Target, an SRPBCC domain-containing protein from Neisseria (possibly a single domain of it): MQIITIELNIQAPAHTVWQCLTFPEHITGWNFAHESWHCPSAESDLRPGGRFSYRMEARDGSFGFDYSGVFDDIQAERSLHYHLDDGRTVAVKLLPQGGNATLLRESFQADAQHDADTQRNGWLAIAQNLARYAERQYAAGNRA

Starting nanobody, numbered sequentially along the chain: EVQLVESGGGLVQAGGSLRLSCVASGITSGLDLMAWYRQPPGNERDWVATIYGDQKNYADSVKGRFTVSRDNAKNTLYLQMNSLEPEDTATYYCWDYWNDIWGQGTLVTVSS

Predicted starting complex, target first:
Amino acid sequence: MQIITIELNIQAPAHTVWQCLTFPEHITGWNFAHESWHCPSAESDLRPGGRFSYRMEARDGSFGFDYSGVFDDIQAERSLHYHLDDGRTVAVKLLPQGGNATLLRESFQADAQHDADTQRNGWLAIAQNLARYAERQYAAGNRA
Amino acid sequence: EVQLVESGGGLVQAGGSLRLSCVASGITSGLDLMAWYRQPPGNERDWVATIYGDQKNYADSVKGRFTVSRDNAKNTLYLQMNSLEPEDTATYYCWDYWNDIWGQGTLVTVSS
């Protein structure tokens, strides 16, 4: 069992990052690794034992899949723990950094059948999209 | 650092067959979501086939003629191309979704 951890600094407060991370209307804006793909729909029952399912599709119609699982523990604006349908666990932590910045830390169980660095790169690419999305939301004053 | 290298391209008569290979290096296990694309001379890159686990998808123009497959022990993605037509002439690229990395391509030329 291998745990992979990625960290990113996000120039937005934890409240904003949490909304972007957890609200379906935001998840469709960032939950893809590359601009040639998109996330056309997201469903989430954000509570312990609740299910989520995020659809990821290539824009050219070539392929798609669901990223789905069950929430295990939720600490609003601080941490989110869940497991995927194959049982692999994921932990997301938001660590305020003073001012309007947040450190995002994601730790996930790697799929042992696939290359670990490749999995890291994919998770990092999606997390970078979340970071850019959250920074845009905050900069735009979307709170209004 | 993951690198993809295609091979197996060349000149072939219409109606013929080729098998392209894409070897992934710099990895410790297999890759799960990969695709073949092609770029005809003077045109944009077009999707050909995708493989994800045991699932395979094909562009309409190649269905029934092309087969994507892989050998995880060799970290190699294959494209078996049968009943080749002049319109299949292109540089063929393999692509890994999660790394967003392309090979340098292998040229396939189909003559009449």

The target site includes Phe63 and Phe65 on a strand, Thr118 on a helix, and loop residues Trp37, Asp60 to Ser62 and Gln113 to Asp115. Initially the nanobody's CDR1 lies along His114, Asp115 and Thr118, CDR2 covers Phe63, and CDR3 reaches the target's Ala33, His34 and Trp37. All structures and binding effects here come from computation, not experiment. Each step mutates the reference, meaning the best design so far, and is compared with it.

Step 1 combines Leu31Ile in CDR1 with Tyr52Trp in CDR2, and predicted affinity falls sharply. In the reference, Leu31 rests on the target's Thr118, and Tyr52 on its Phe63 and Phe65. The variant has no reliable pose. Altered branching or a larger ring could spoil the fit, but the two effects cannot be separated.

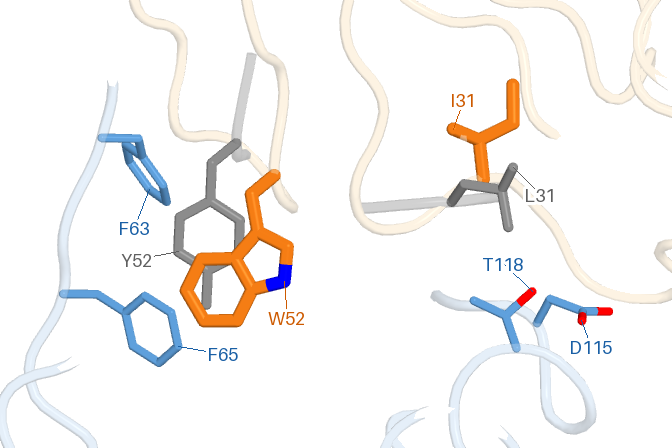
Leu31Ile and Tyr52Trp near the target's Phe63, Phe65 and Thr118, with old side chains gray, new ones orange and target residues blue. Each close-up shows one of several predicted models, with close polar atoms joined by dashes; the description keeps to bonds found in a majority of the models.

Step 2, Asn57Lys in CDR2, is predicted to be helpful. Asn57 hydrogen-bonds to the target's Ser62 backbone. The longer lysine bonds to the Gly61 backbone instead and still lies against Phe63. The binder's Thr50 takes over the Ser62 bond, so the gain may come from holding more of this loop. Binder Trp98 also meets target Ile126. This variant becomes the reference.

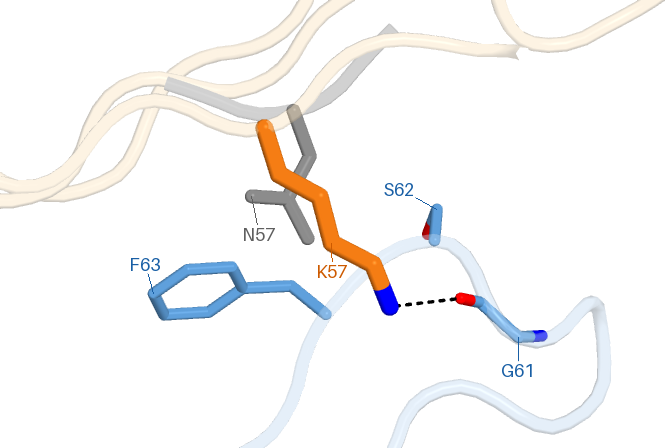
Asn57Lys beside the target's Gly61, Ser62 and Phe63.

With Tyr97Phe in CDR3, step 3, predicted affinity decreases greatly. Tyr97 packs against the target's Ala33, His34 and Trp37, and hydrogen-bonds to the Ala33 backbone and to His34. Phenylalanine lacks only the hydroxyl, yet the variant cannot be placed with confidence, suggesting that this arrangement relies on that group.

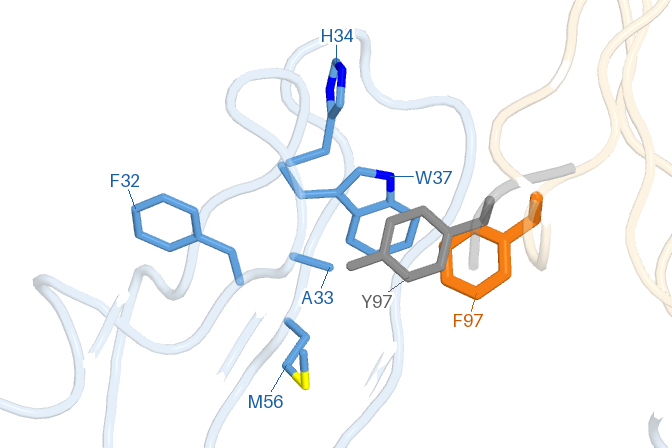
Tyr97Phe with the target's Ala33, His34 and Trp37.

Step 4 pairs Gly53Lys in CDR2 with Asp100Lys in CDR3, and predicted affinity rises. Neither lysine touches the target steadily, and Asp100's contact with target His34 is gone, so their contacts do not explain the gain. The pose shifts: the binder's Ile27 and Thr28 release Asp115, while its Asp32 hydrogen-bonds to His114, its Tyr37 bonds to Ser62 and its Trp47 meets Gly61. Both mutations are kept.

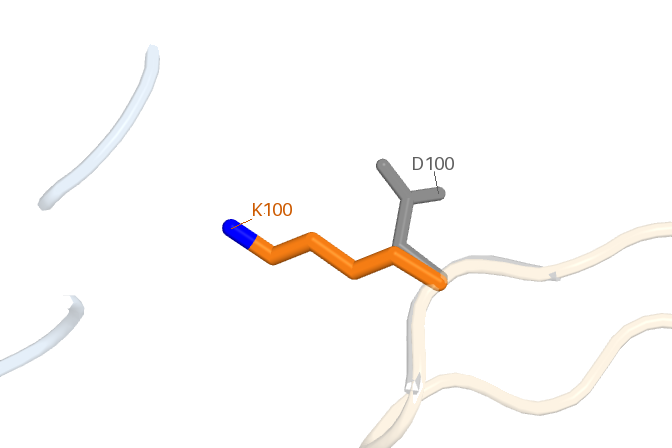
Asp100Lys, with the old binder laid onto the new pose and no target residue close enough to draw.

Step 5, Tyr52Trp with Tyr97Asp, is predicted to be very harmful. In the shifted reference, Tyr52 contacts the target's Phe63, while Tyr97 packs against Trp37 and Phe63 and hydrogen-bonds to Ser62. No dependable pose emerges for the variant. A short, charged aspartate seems a poor replacement for that ring, though the tryptophan may share the blame.

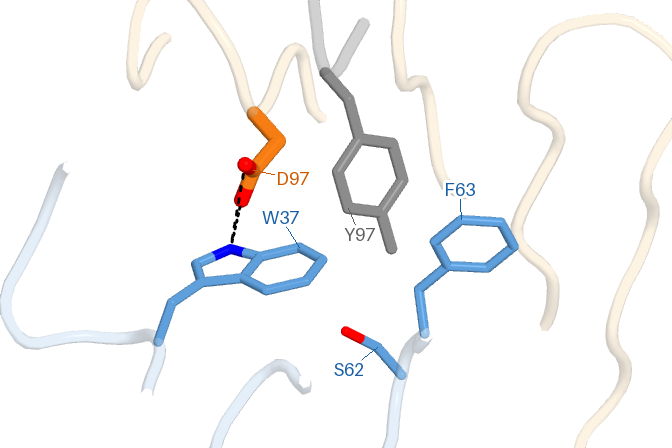
Tyr97Asp near the target's Trp37, Ser62 and Phe63.

Step 6 makes Tyr97Asn, and predicted affinity falls steeply. Asparagine keeps none of the tyrosine's contacts with the target's Trp37, Ser62 and Phe63, probably because it is too short and offers little nonpolar surface. The neighboring binder Trp98 also trades its hydrogen bond to His114 for packing against Thr118 and Gln119.

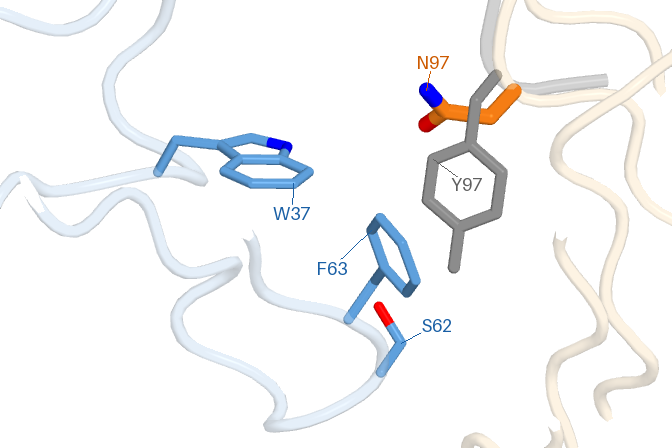
Tyr97Asn and the target's Trp37, Ser62 and Phe63.

In step 7, Ser29Gln and Leu33Lys, both in CDR1, bring a large decrease in predicted affinity. The reference has Ser29 against the target's Gln113 and Leu33 against its Phe63, whereas the variant's placement is uncertain. Burying a charge beside Phe63 could be costly, but neither mutation is tested alone.

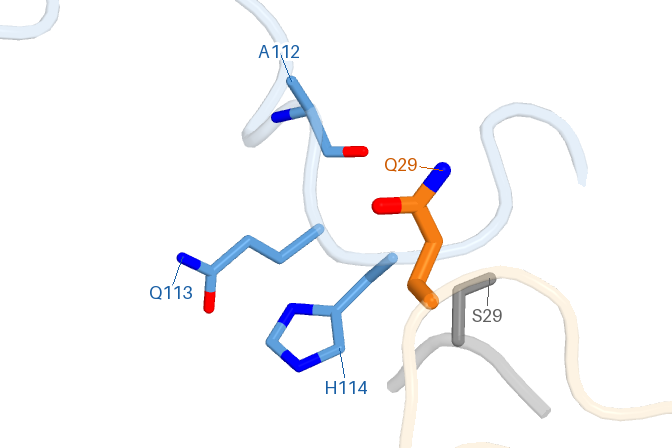
Ser29Gln near the target's Gln113 and His114, with the variant laid onto the earlier pose.

Step 8, Tyr97Leu, is predicted to be strongly harmful. Leucine is hydrophobic, but it lacks both the flat ring that meets the target's Trp37 and Phe63 and the hydroxyl available to Ser62. No trustworthy pose results, so nonpolar character alone appears insufficient.

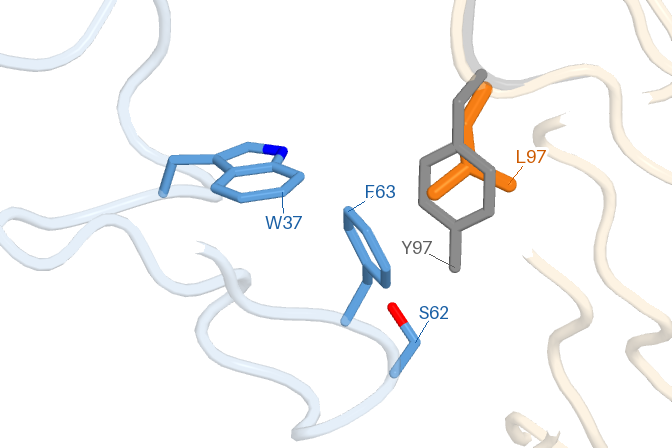
Tyr97Leu by the target's Trp37, Ser62 and Phe63, with the variant laid onto the earlier pose.

At step 9, Lys57Val, predicted affinity falls a long way. Lys57 donates a hydrogen bond to the target's Gly61 backbone, whereas valine only grazes that residue. Its short hydrocarbon side chain has no donor, which likely accounts for the loss.

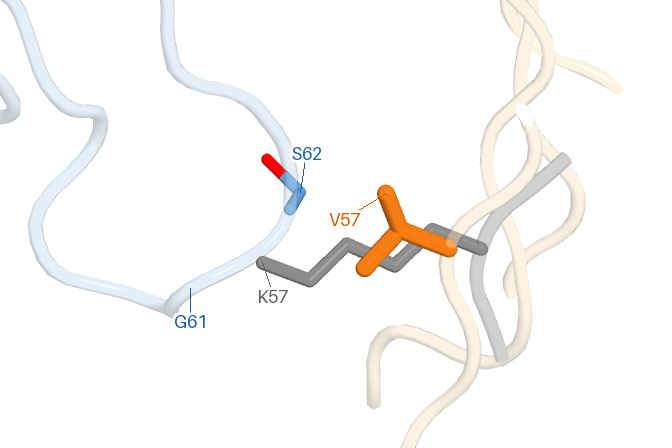
Lys57Val next to the target's Gly61 and Ser62.

Step 10 combines Leu33Thr with Lys57Leu, and predicted affinity decreases markedly. These mutations replace the residue packed against the target's Phe63 and the donor to its Gly61, leaving the binding mode unresolved. The result fits a need for a donor at binder position 57, although the threonine may contribute.

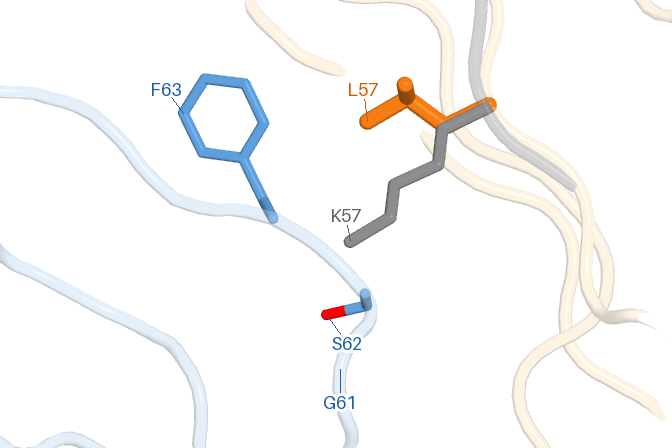
Lys57Leu near the target's Gly61, Ser62 and Phe63, with the variant laid onto the earlier pose.

Tyr97Ile and Trp98Lys, step 11, are together predicted to be severely harmful. CDR3 loses two adjacent rings, one facing the target's Trp37, Ser62 and Phe63, the other packing against and hydrogen-bonding to His114. The variant finds no convincing pose, plausibly because so much flat contact surface is removed.

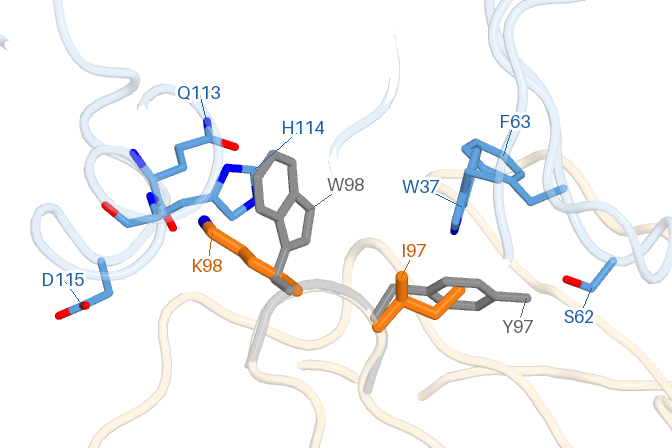
Tyr97Ile and Trp98Lys with the target's Trp37, Phe63 and His114, the variant laid onto the earlier pose.

Step 12 pairs Leu33Ala with Tyr97Phe, and predicted affinity increases. The binder's Ala33 still touches the target's Phe63, and Phe97 packs against Trp37, Ser62 and Phe63 without the tyrosine's hydrogen bond. Binder Trp98 gains Phe63 and Phe65, and Asn99 bonds to the Asp115 backbone, while Asp32 and Trp98 lose their bonds to His114. The smaller alanine may leave room for the CDR3 rings. Both pose and sequence have changed since step 3, so the different response to Phe97 cannot be credited to alanine alone. The pair carries forward.

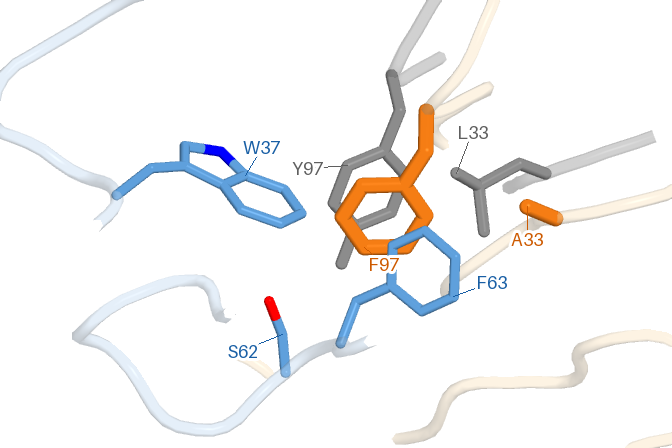
Leu33Ala and Tyr97Phe with the target's Trp37, Ser62 and Phe63.

With Phe97Ile in step 13, predicted affinity falls. Isoleucine keeps the target's Phe63 but loses Trp37 and Ser62, and new contacts from binder Ser29 to Gln113 evidently do not compensate. A ring seems to span this surface better than a branched chain.

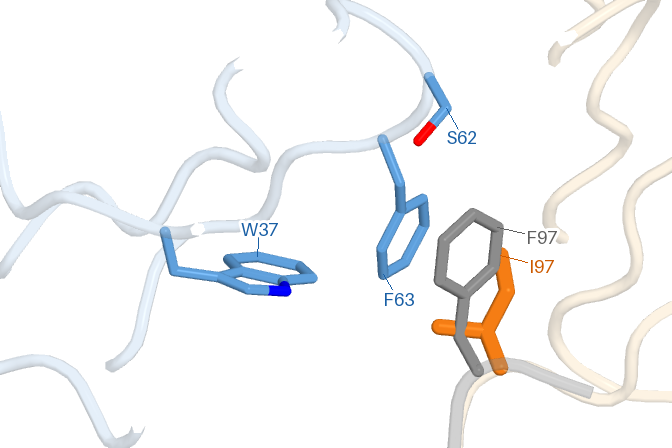
Phe97Ile facing the target's Trp37, Ser62 and Phe63.

Step 14, Tyr52Phe, is predicted to be harmless, with essentially no change. Both rings lie against the target's Phe63, so the hydroxyl appears to add little. The reference retains Tyr52.

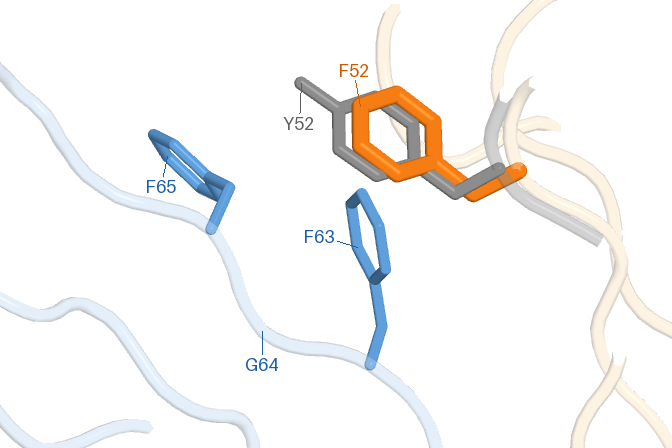
Tyr52Phe beside the target's Phe63 and Phe65.

Step 15 joins Gly30Ser in CDR1 with Lys100Glu, and predicted affinity decreases sharply. Unlike the glycine, Ser30 hydrogen-bonds to the target's His114, and Glu100 touches Thr118 as Lys100 now does in the reference. However, the pose shifts and binder Phe97 leaves Trp37. Either the charge reversal or the loss of glycine's flexibility could be responsible.

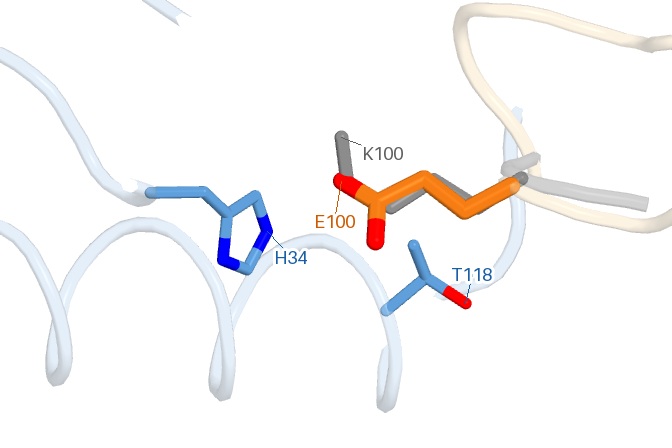
Lys100Glu near the target's His34 and Thr118.

Step 16, Lys100Thr, is predicted to be very harmful. Threonine keeps the packing against the target's Thr118 and adds a hydrogen bond to it. Elsewhere, despite some new packing, the binder's Ala33 and Tyr52 lose Phe63, and its Tyr37 loses a bond to Asp60. The local gain seems to be outweighed by disruption across the interface.

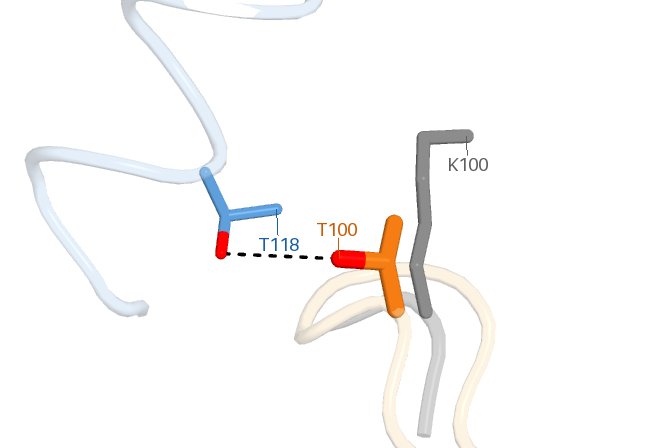
Lys100Thr beside the target's Thr118.

In step 17, Tyr52Asp, predicted affinity rises. Aspartate touches the target's Phe63, as tyrosine did. The binder's Asp32 regains its hydrogen bond to His114 and Ser29 meets Gln113, while Phe97 loses Trp37. The contact with Phe63 does not explain the gain, though a smaller side chain may let CDR1 settle. This mutation is kept.

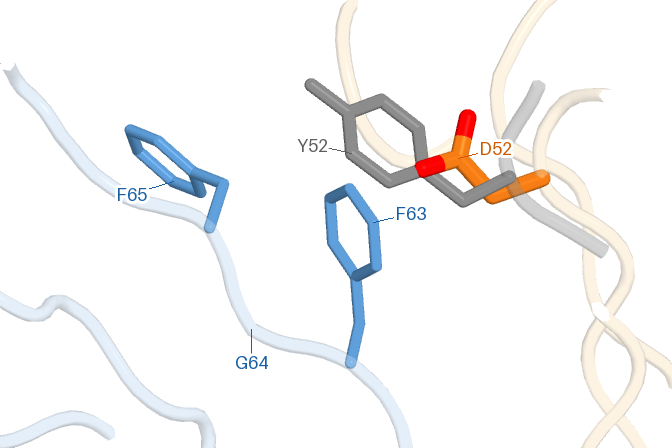
Tyr52Asp with the target's Phe63 and Phe65.

The design from step 17 is the best overall, with a confidently modelled interface and predicted affinity far above the start. It carries Leu33Ala, Tyr52Asp, Gly53Lys, Asn57Lys, Tyr97Phe and Asp100Lys.

Final sequence: EVQLVESGGGLVQAGGSLRLSCVASGITSGLDAMAWYRQPPGNERDWVATIDKDQKKYADSVKGRFTVSRDNAKNTLYLQMNSLEPEDTATYYCWDFWNKIWGQGTLVTVSS

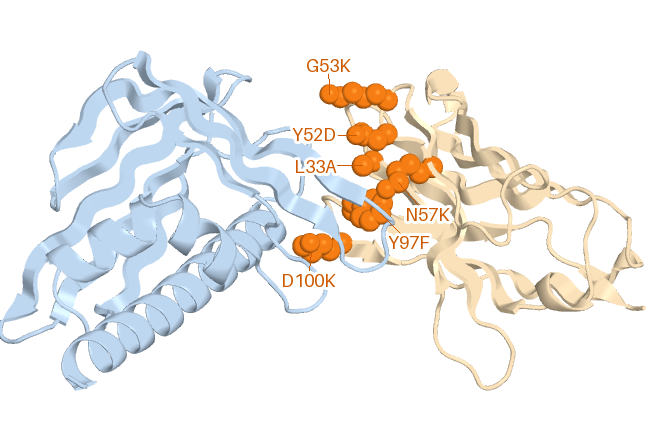
The final complex, with the target pale blue, the binder pale orange and side chains that differ from the start as orange spheres.

The predictions favor a binder that surrounds the target's Phe63, using an aromatic ring at position 97, with Trp98 extending to Phe65 and His114. Binder positions 33 and 52 can be small, as alanine and aspartate show. The target's Asp60 to Ser62 loop suits hydrogen-bond donors, supplied by the binder's Tyr37, Thr50 and Lys57, with Trp47 packed alongside. On the other flank, binder Asp32 and Asn99 bond to His114 and the Asp115 backbone, and lysine is preferred at position 100, beside Thr118.

The predictions disfavor aliphatic or small polar residues at binder position 97, hydrophobic replacements for Lys57, and threonine at 100. Trp52, Lys33 and Glu100 also appear unpromising, though each is seen only alongside another mutation. An added hydrogen bond is no guarantee of higher predicted affinity, and the choice between tyrosine and phenylalanine at 97 depends on the surrounding design.